Researcher: The target is the auto-transporter adhesin head GIN domain-containing protein from Chitinophagaceae.

Target sequence: MKKQILLFIACFTGAMAFAQNAAKELFSNNSSRIAVNERAVNNLFSTTKGQTANLFLEGIGQLEILVNMNEWNEEKVRTIGGKLKGMEDAIITITQMDQPGSLIYEGSIISARKNSAFKITTSNGQVFFEKTEKDKIIVTD

Starting nanobody, numbered sequentially rather than by an antibody scheme: QVQLQESGGGLVQPGGSLRLSCAASGSLANALLVGWYRQPPGKQREWVATILQFNILVYADSVKGRFAISRDNAKNTVYLQMNDLKPEDTAVYYCNALGFRGDSWGQGTQVTVSS

This is the structural model for those sequences.
């Protein structure tokens, strides 16, 4: 009885922990740079405003994005953005630039409460989430 | 560079209201967030409220339900409406906008809630 209850609790707790809060895990993770699959990032842009997009991050889990915006800024430039599920004070914004022979992604992940943030970059066809300090993210320069 | 200027502070009785303005010298349309902070007498600067992109509004627990942050992009201004003011709200209030090079703290605007 006690061992089965303890096993149930551990399995429940473990399963709930694994199914939860990749956003909090992302911000607590010690890696300075996370490689992200470019096709997975591209697939986010298929998600309409009001729906949830998913992005798997190796070593972190499934990041869920409640999409608030998915709009063309101009021909071949498109921006998706929204809230990170599990962390109500955090947003992600990614701009896709469709260039000859490649897609370039730039963006940020920021939190109102936390000092850490992420810059989203593309290098040699690979997308990266680069951990930085929030005050070092510059949008207009 | 975009510069930010706080205004709208003053002396008010407990239970009263004030509206603070954070005016920008340029466009705020691309700002990732605009945050309000305050420094009470003899205390560290503390976060009050933030408006993020997509009009996501976040408040410190101490002001939730009493303060409201909003943005007017046509005027390049962010507002902090402060209702039901209490003596503990007495502070110098500052704004800051992430994503602009002018993210240094300005002089702020004094809010005094008299007992």
């Amino acid at each position: 009885m006690k061992k089965q209850i303890l096993l149930f609790i551990a399995c429940f707790t473990g399963a709930m922990a694994f199914a939860q809060n990749a956003a909090k895990e992302l911000f607590s993770n010690n890696s300075s740079r996370i490689a992200v699959n470019e096709r997975a990032v591209n697939n986010l842009f298929s998600t309409t405003k009001g729906q949830t997009a998913n992005l798997f991050l190796e070593g972190i889990g499934q990041l869920e994005i409640l999409v608030n915006m998915n709009e063309w800024n101009e021909e071949k430039v498109r921006t998706i953005g929204g809230k990170l599920k599990g962390m109500e004070d955090a947003i992600i914004t990614i701009t896709q630039m469709d260039q000859p022979g490649s897609l370039i992604y730039e963006g940020s992940i920021i939190s109102a409460r936390k000092n850490s943030a992420f810059k989203i970059t593309t290098s040699n066809g690979q997308v990266f989430f680069e951990k930085t300090e929030k005050d070092k993210i510059i949008v207009t320069d | 560079q975009v510069q930010l200027q706080e205004s709208g502070g003053g002396l008010v009785q407990p239970g009263g209201s004030l509206r603070l303005s954070c005016a920008a010298s340029g466009s705020l349309a691309n700002a990732l967030l605009v945050g309000w902070y305050r420094q009470p007498p003899g205390k560290q600067r503390e976060w009050v409220a933030t408006i993020l992109q997509f009009n996501i509004l976040v408040y410190a627990d101490s002001v939730k339900g009493r303060f409201a942050i909003s943005r007017d992009n046509a005027k390049n201004t962010v507002y902090l409406q402060m209702n039901d003011l209490k003596p503990e709200d007495t502070a110098v209030y500052y704004c800051n906008a992430l994503g602009f090079r002018g993210d240094s703290w300005g002089q702020g605007t004094q809010v005094t809630v008299s007992s």

Modeller: Every structure and binding outcome here is a computed prediction, not a measurement.

Researcher: The first mutant is L52W. The binder's L52, in CDR2, rests against the target's I91 and I110. Is that a gain or a loss for binding?

Modeller: A large predicted loss, with no reliable bound pose, so the starting design remains the parent. Leucine suits those two greasy strand residues, and tryptophan is probably too bulky for the space.

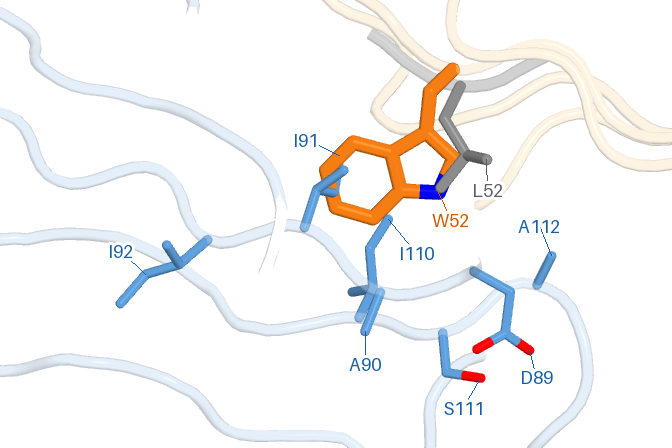
L52W near target I91, I110 and A112, with the old side chain gray, the new one orange and target residues blue. Each close-up shows one of several predicted models, with close polar atoms joined by dashes; the description keeps to bonds found in a majority of the models.

Researcher: Next come I56L and Y59D in CDR2, with R101K in CDR3. I56 leans on target K83, Y59 makes a backbone hydrogen bond to target R113, and R101 grazes target I138. Would I regret ordering this?

Modeller: Probably; predicted binding gets much worse, and no convincing complex forms. Swapping an aromatic ring for a charge is the most drastic change, but any of the three could be responsible.

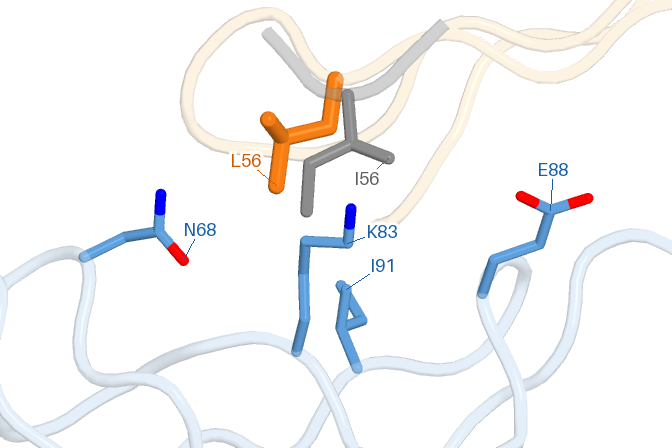
I56L beside target N68, K83, E88 and I91.

Researcher: The binder's F54, in CDR2, lies across target N68, M69, G81 and G82. Would F54G make a stronger or weaker binder?

Modeller: Much weaker, by prediction, with no dependable pose. The target's two glycines have no side chains, leaving a flat patch that a ring can cover. Glycine at binder position 54 presumably leaves it bare.

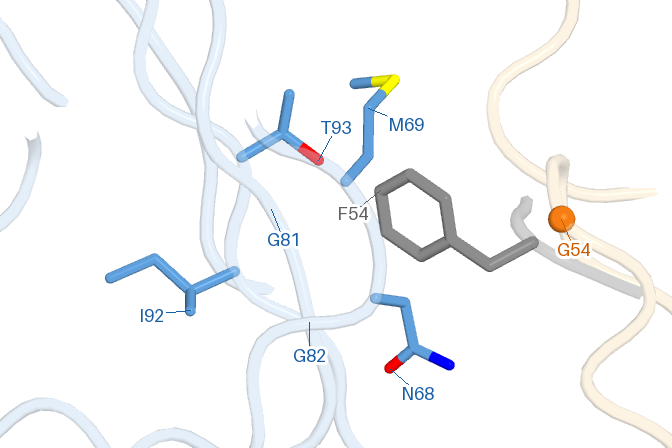
F54G over target N68, M69, G81 and G82.

Researcher: In CDR3, L98 packs against target K134 and D135. Is L98Y worse at binding than the parent?

Modeller: Yes, it is predicted to be far worse, and its placement becomes uncertain. The longer, stiffer tyrosine may not fit against that target loop where leucine does.

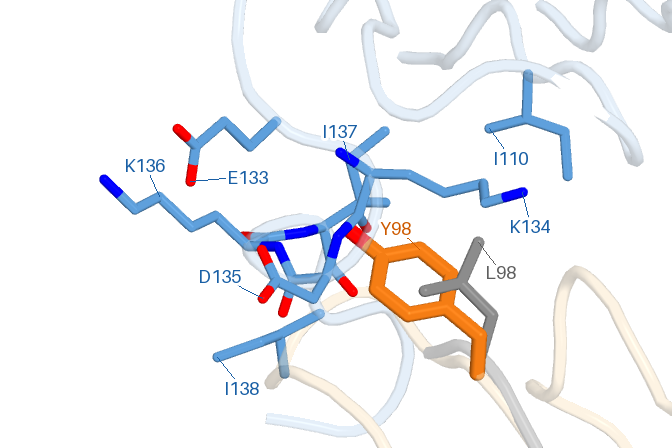
L98Y among target I110, K134, D135 and I137.

Researcher: Now L52F, F54L and R101Q together. L52 touches target I91 and I110, F54 covers the patch around target G81 and G82, and R101 just reaches target I138. What happens to binding?

Modeller: It is expected to become much weaker, with no credible pose. Positions 52 and 54 stay hydrophobic, so shape may matter as well as greasiness, though R101Q could also contribute.

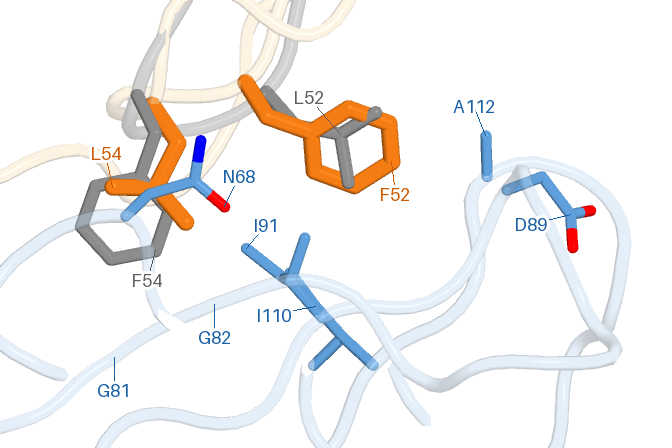
L52F and F54L near target G81, G82, I91 and I110.

Researcher: Q53, in CDR2, hydrogen-bonds to target T93. Should I prioritize Q53L?

Modeller: Yes; predicted binding rises, and this mutant becomes the parent. L53 gives up the hydrogen bond and packs against target I91. The binder's V58 also gains contact with target R113, although its K64 comes near that like-charged arginine. Extending the hydrophobic cover over I91 seems worth more than an exposed hydrogen bond, for which water competes.

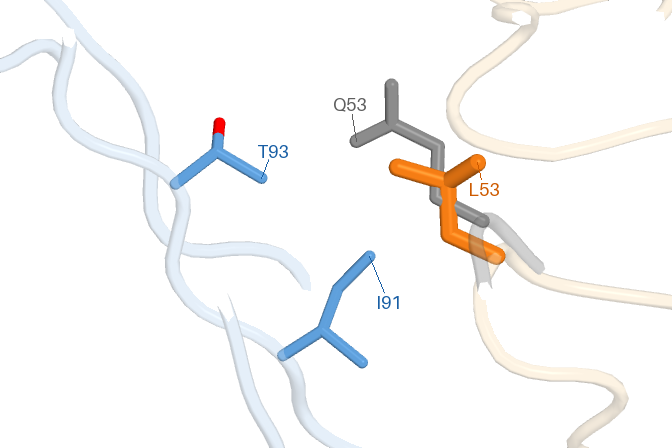
Q53L beside target I91 and T93.

Researcher: Take T50K, L52D and Y59L, all in CDR2. In this parent, T50 sits against target A112, L52 against I91, I110 and A112, and Y59 brushes R113. Gain or loss?

Modeller: Seemingly a large loss, as the prediction finds no settled pose. Two charges land on a nonpolar patch, where shedding their water would be costly. That is a plausible cause, but none of the three mutations is isolated.

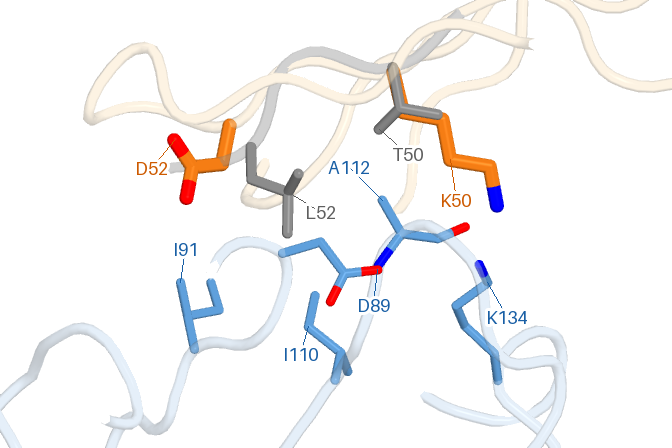
T50K and L52D near target D89, I91, I110 and A112.

Researcher: The binder's I56 rests on target K83. Is I56P something I'd regret ordering?

Modeller: On this parent, probably; modelled binding is much worse and no trustworthy pose emerges. Proline restricts the backbone, which might disturb CDR2 in this sequence, but the contacts don't establish a cause.

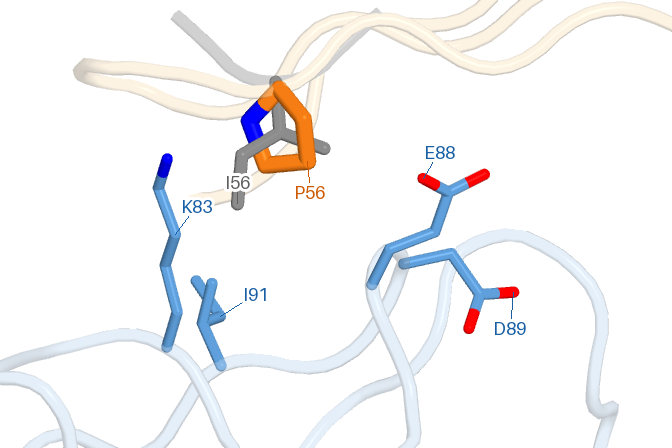
I56P near target K83, E88, D89 and I91.

Researcher: What about L52G, L53P and G99A? L52 contacts target I91, I110 and A112, L53 contacts I91, and G99 in CDR3 forms a backbone-to-backbone hydrogen bond with target I137. Stronger or weaker?

Modeller: Far weaker in the prediction, without a well-defined complex. Both leucines covering target I91 disappear, and alanine may constrain the CDR3 backbone. Their separate effects can't be told apart.

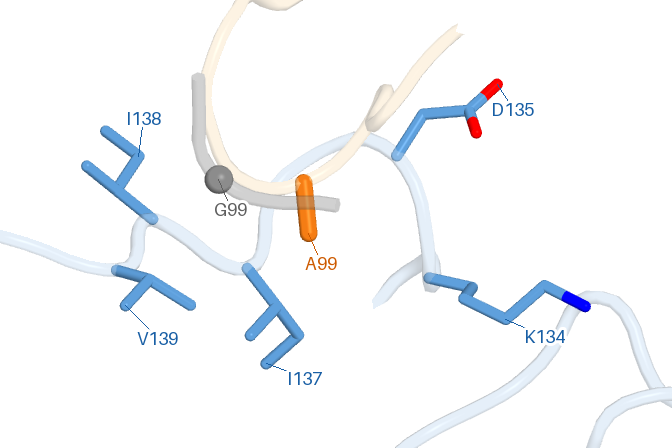
G99A beside target K134, D135, I137, I138 and V139.

Researcher: Next are L32I, F54A and I56V. L32, in CDR1, touches target I110 and V139. F54 covers the target's glycine patch and I91, and I56 meets target K83. Is this worse than the parent?

Modeller: Yes, computed binding is far worse, with no reliable pose. Losing the ring at 54 is my main suspect, since F54G alone has a similar effect, but the two subtler swaps may add to it.

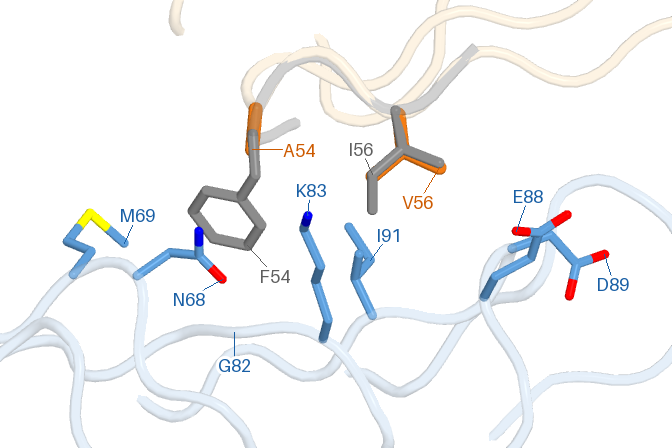
F54A and I56V near target N68, M69, G82, K83 and I91.

Researcher: G102, in CDR3, has no lasting contact with the target. What does G102S do to binding?

Modeller: Predicted binding becomes weaker, so the Q53L design stays the parent. S102 grazes target I138, while the binder's L98 loses contact with target I110. The loop may shift, but these small changes don't clearly explain the drop.

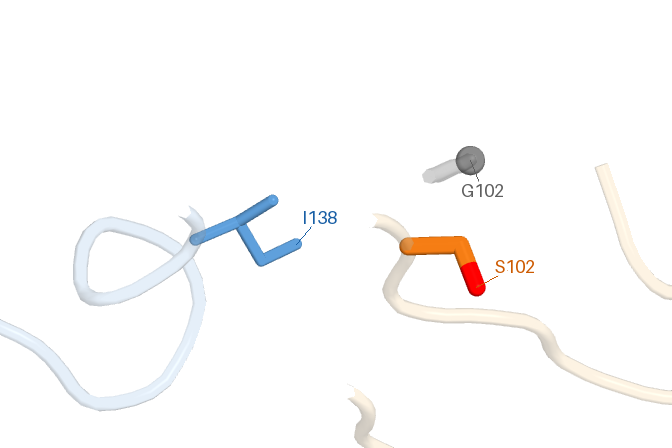
G102S next to target I138.

Researcher: Now G102S comes with N55D in CDR2 and D103N in CDR3. None of the three original residues touches the target steadily. Should I prioritize this mutant?

Modeller: Yes; binding is predicted to rise, and all three mutations carry forward. D55 makes no steady contact, S102 brushes target I138, and N103 brushes D135 and I138. The binder's L52 gains target D89, while L32 loses V139 and L98 again loses I110. Removing a negative charge near target D135 may help. Since G102S alone is unfavorable, the benefit presumably involves one or both of the others.

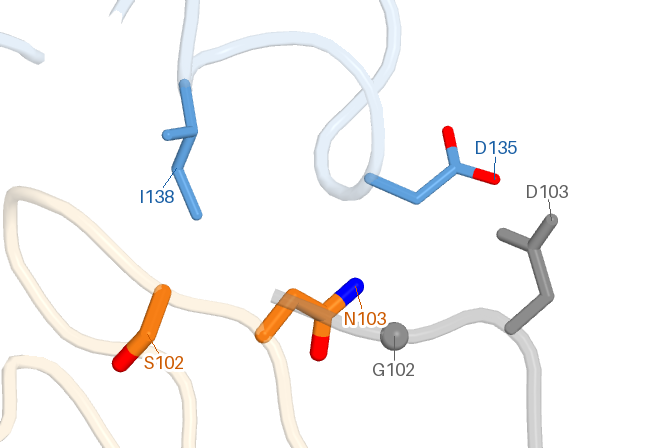
G102S and D103N near target D135 and I138.

Researcher: L57, in CDR2, also lacks a steady target contact. Is L57I a gain or a loss?

Modeller: Seemingly neither; the prediction is a wash and the parent stays. I57 doesn't engage the target either. Elsewhere, the binder's R101 gains a salt bridge to target E106 and L98 loses target K134, which may offset each other.

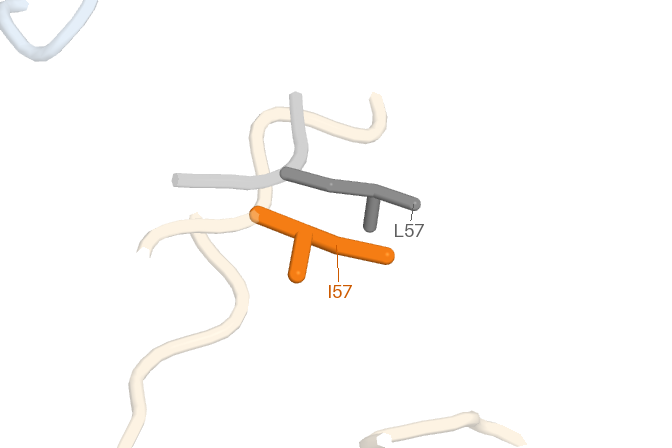
L57I, with no target residue near enough to be drawn.

Researcher: Consider L33V in CDR1, with I56E and V58M in CDR2. L33 touches target I110 and K134, I56 touches K83, and V58 touches D89 and A112. Would I regret ordering it?

Modeller: Probably; expected binding is much worse, and the pose is uncertain. Glutamate might pair with target K83, but the acidic E88 and D89 are nearby and could repel it. Methionine may also crowd target A112. No single mutation can be blamed.

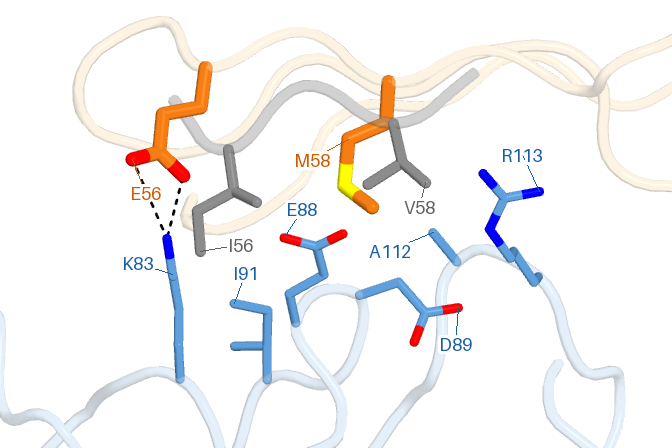
I56E and V58M near target K83, E88, D89, A112 and R113.

Researcher: I56P returns, on the parent that now carries N55D, G102S and D103N. I56 still lies against target K83. Stronger or weaker?

Modeller: Neither; predicted binding is comparable, and the parent is kept. P56 preserves the contact with K83. The earlier large loss therefore seems to depend on the surrounding sequence. The neighboring D55 might help the loop accommodate proline, but that is a guess.

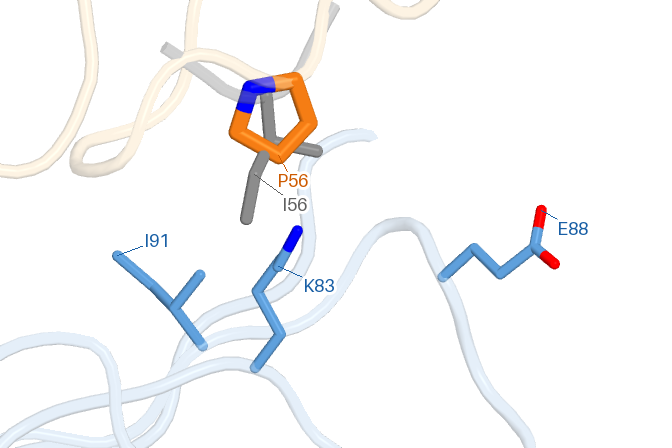
I56P beside target K83, E88 and I91.

Researcher: Now I56P is joined by V58A and, in CDR3, F100P. I56 contacts target K83, V58 contacts D89 and A112, and F100 only skims T93 and I138. Is this worse than the parent?

Modeller: No, it is predicted to bind better, and it becomes the parent. P56 reaches target K83, D89 and I91, A58 sits against A112 and R113, and P100 has no steady contact. The binder's L52 trades target D89 for S111. A smaller residue at 58 may let CDR2 settle closer, and the prolines may stiffen their loops. I56P alone is neutral, so the gain appears to need at least one of its companions.

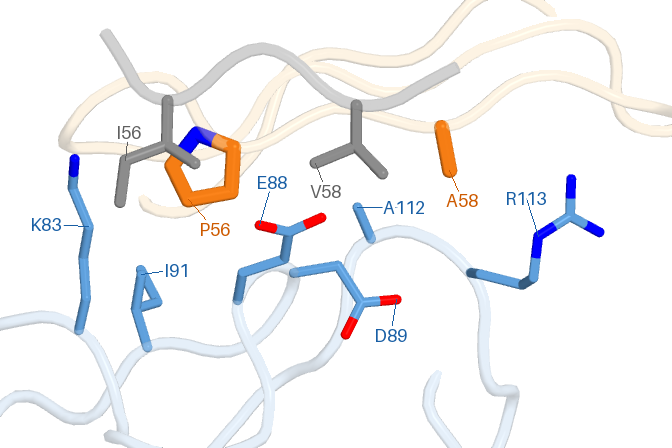
I56P and V58A against target K83, D89, I91, A112 and R113.

Researcher: The binder's T50 packs against target A112. What consequence does T50I have?

Modeller: Modelled binding becomes much weaker, with no convincing pose. Isoleucine is branched like threonine but larger, and it lacks the hydroxyl. The space beside A112 is probably too tight, even for a nonpolar addition.

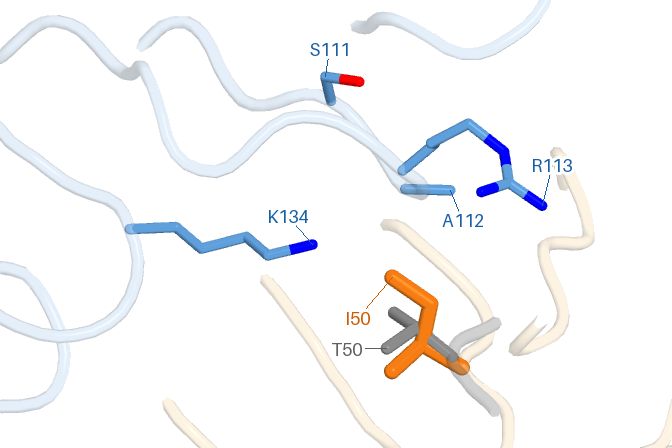
T50I near target S111, A112, R113 and K134.

Researcher: L33, in CDR1, packs against target I110 and K134. Should I prioritize L33S?

Modeller: Yes; predicted binding rises, and the mutation is kept. S33 only lightly touches those two residues, so extra contact at this position doesn't explain the gain. A small polar side chain may relieve crowding or sit more comfortably near the charged end of K134.

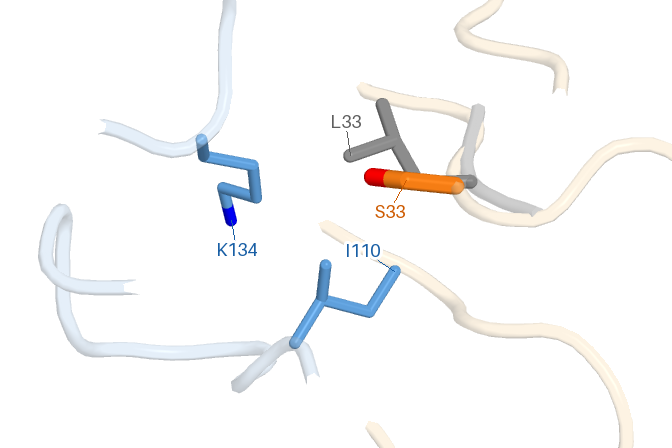
L33S beside target I110 and K134.

Researcher: Which design comes out best overall?

Modeller: That last mutant, carrying L33S, Q53L, N55D, I56P, V58A, F100P, G102S and D103N. It is predicted to bind far better than the starting nanobody, with a confidently modelled interface.

Final sequence: QVQLQESGGGLVQPGGSLRLSCAASGSLANALSVGWYRQPPGKQREWVATILLFDPLAYADSVKGRFAISRDNAKNTVYLQMNDLKPEDTAVYYCNALGPRSNSWGQGTQVTVSS

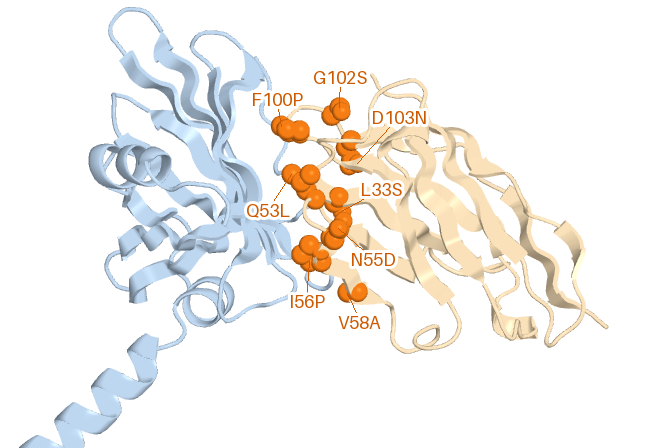
The final complex, with the target pale blue, the binder pale orange and side chains that differ from the start shown as orange spheres.

Researcher: So what does this target want from a binder?

Modeller: The predictions favor a closely fitted, largely hydrophobic CDR2. At its center, F54 lays an aromatic ring over target N68, M69, G81 and G82, reaching K83, I91 and T93, while L52 fits against I91, I110, S111 and A112. Leucine is preferred to glutamine at 53, although it has no steady contact in the final model. Compact residues surround this core: T50 and A58 at target A112, and P56 at K83, D89 and I91, with proline's value depending on the rest of the sequence.

At the edges, framework W47 and the backbone bond from Y59 hold target R113. In CDR1, L32 meets target T93, and serine is favored over leucine at 33. In CDR3, L98 packs against target K134, I137 and I138, P100 and R101 hydrogen-bond to the backbone of V139, and R101 forms a salt bridge with E106.

The predictions argue against extra bulk at 50, 52 or 98 and against removing the ring at 54. Charges at 50, 52 or 56 also look risky, though they appear only alongside other mutations.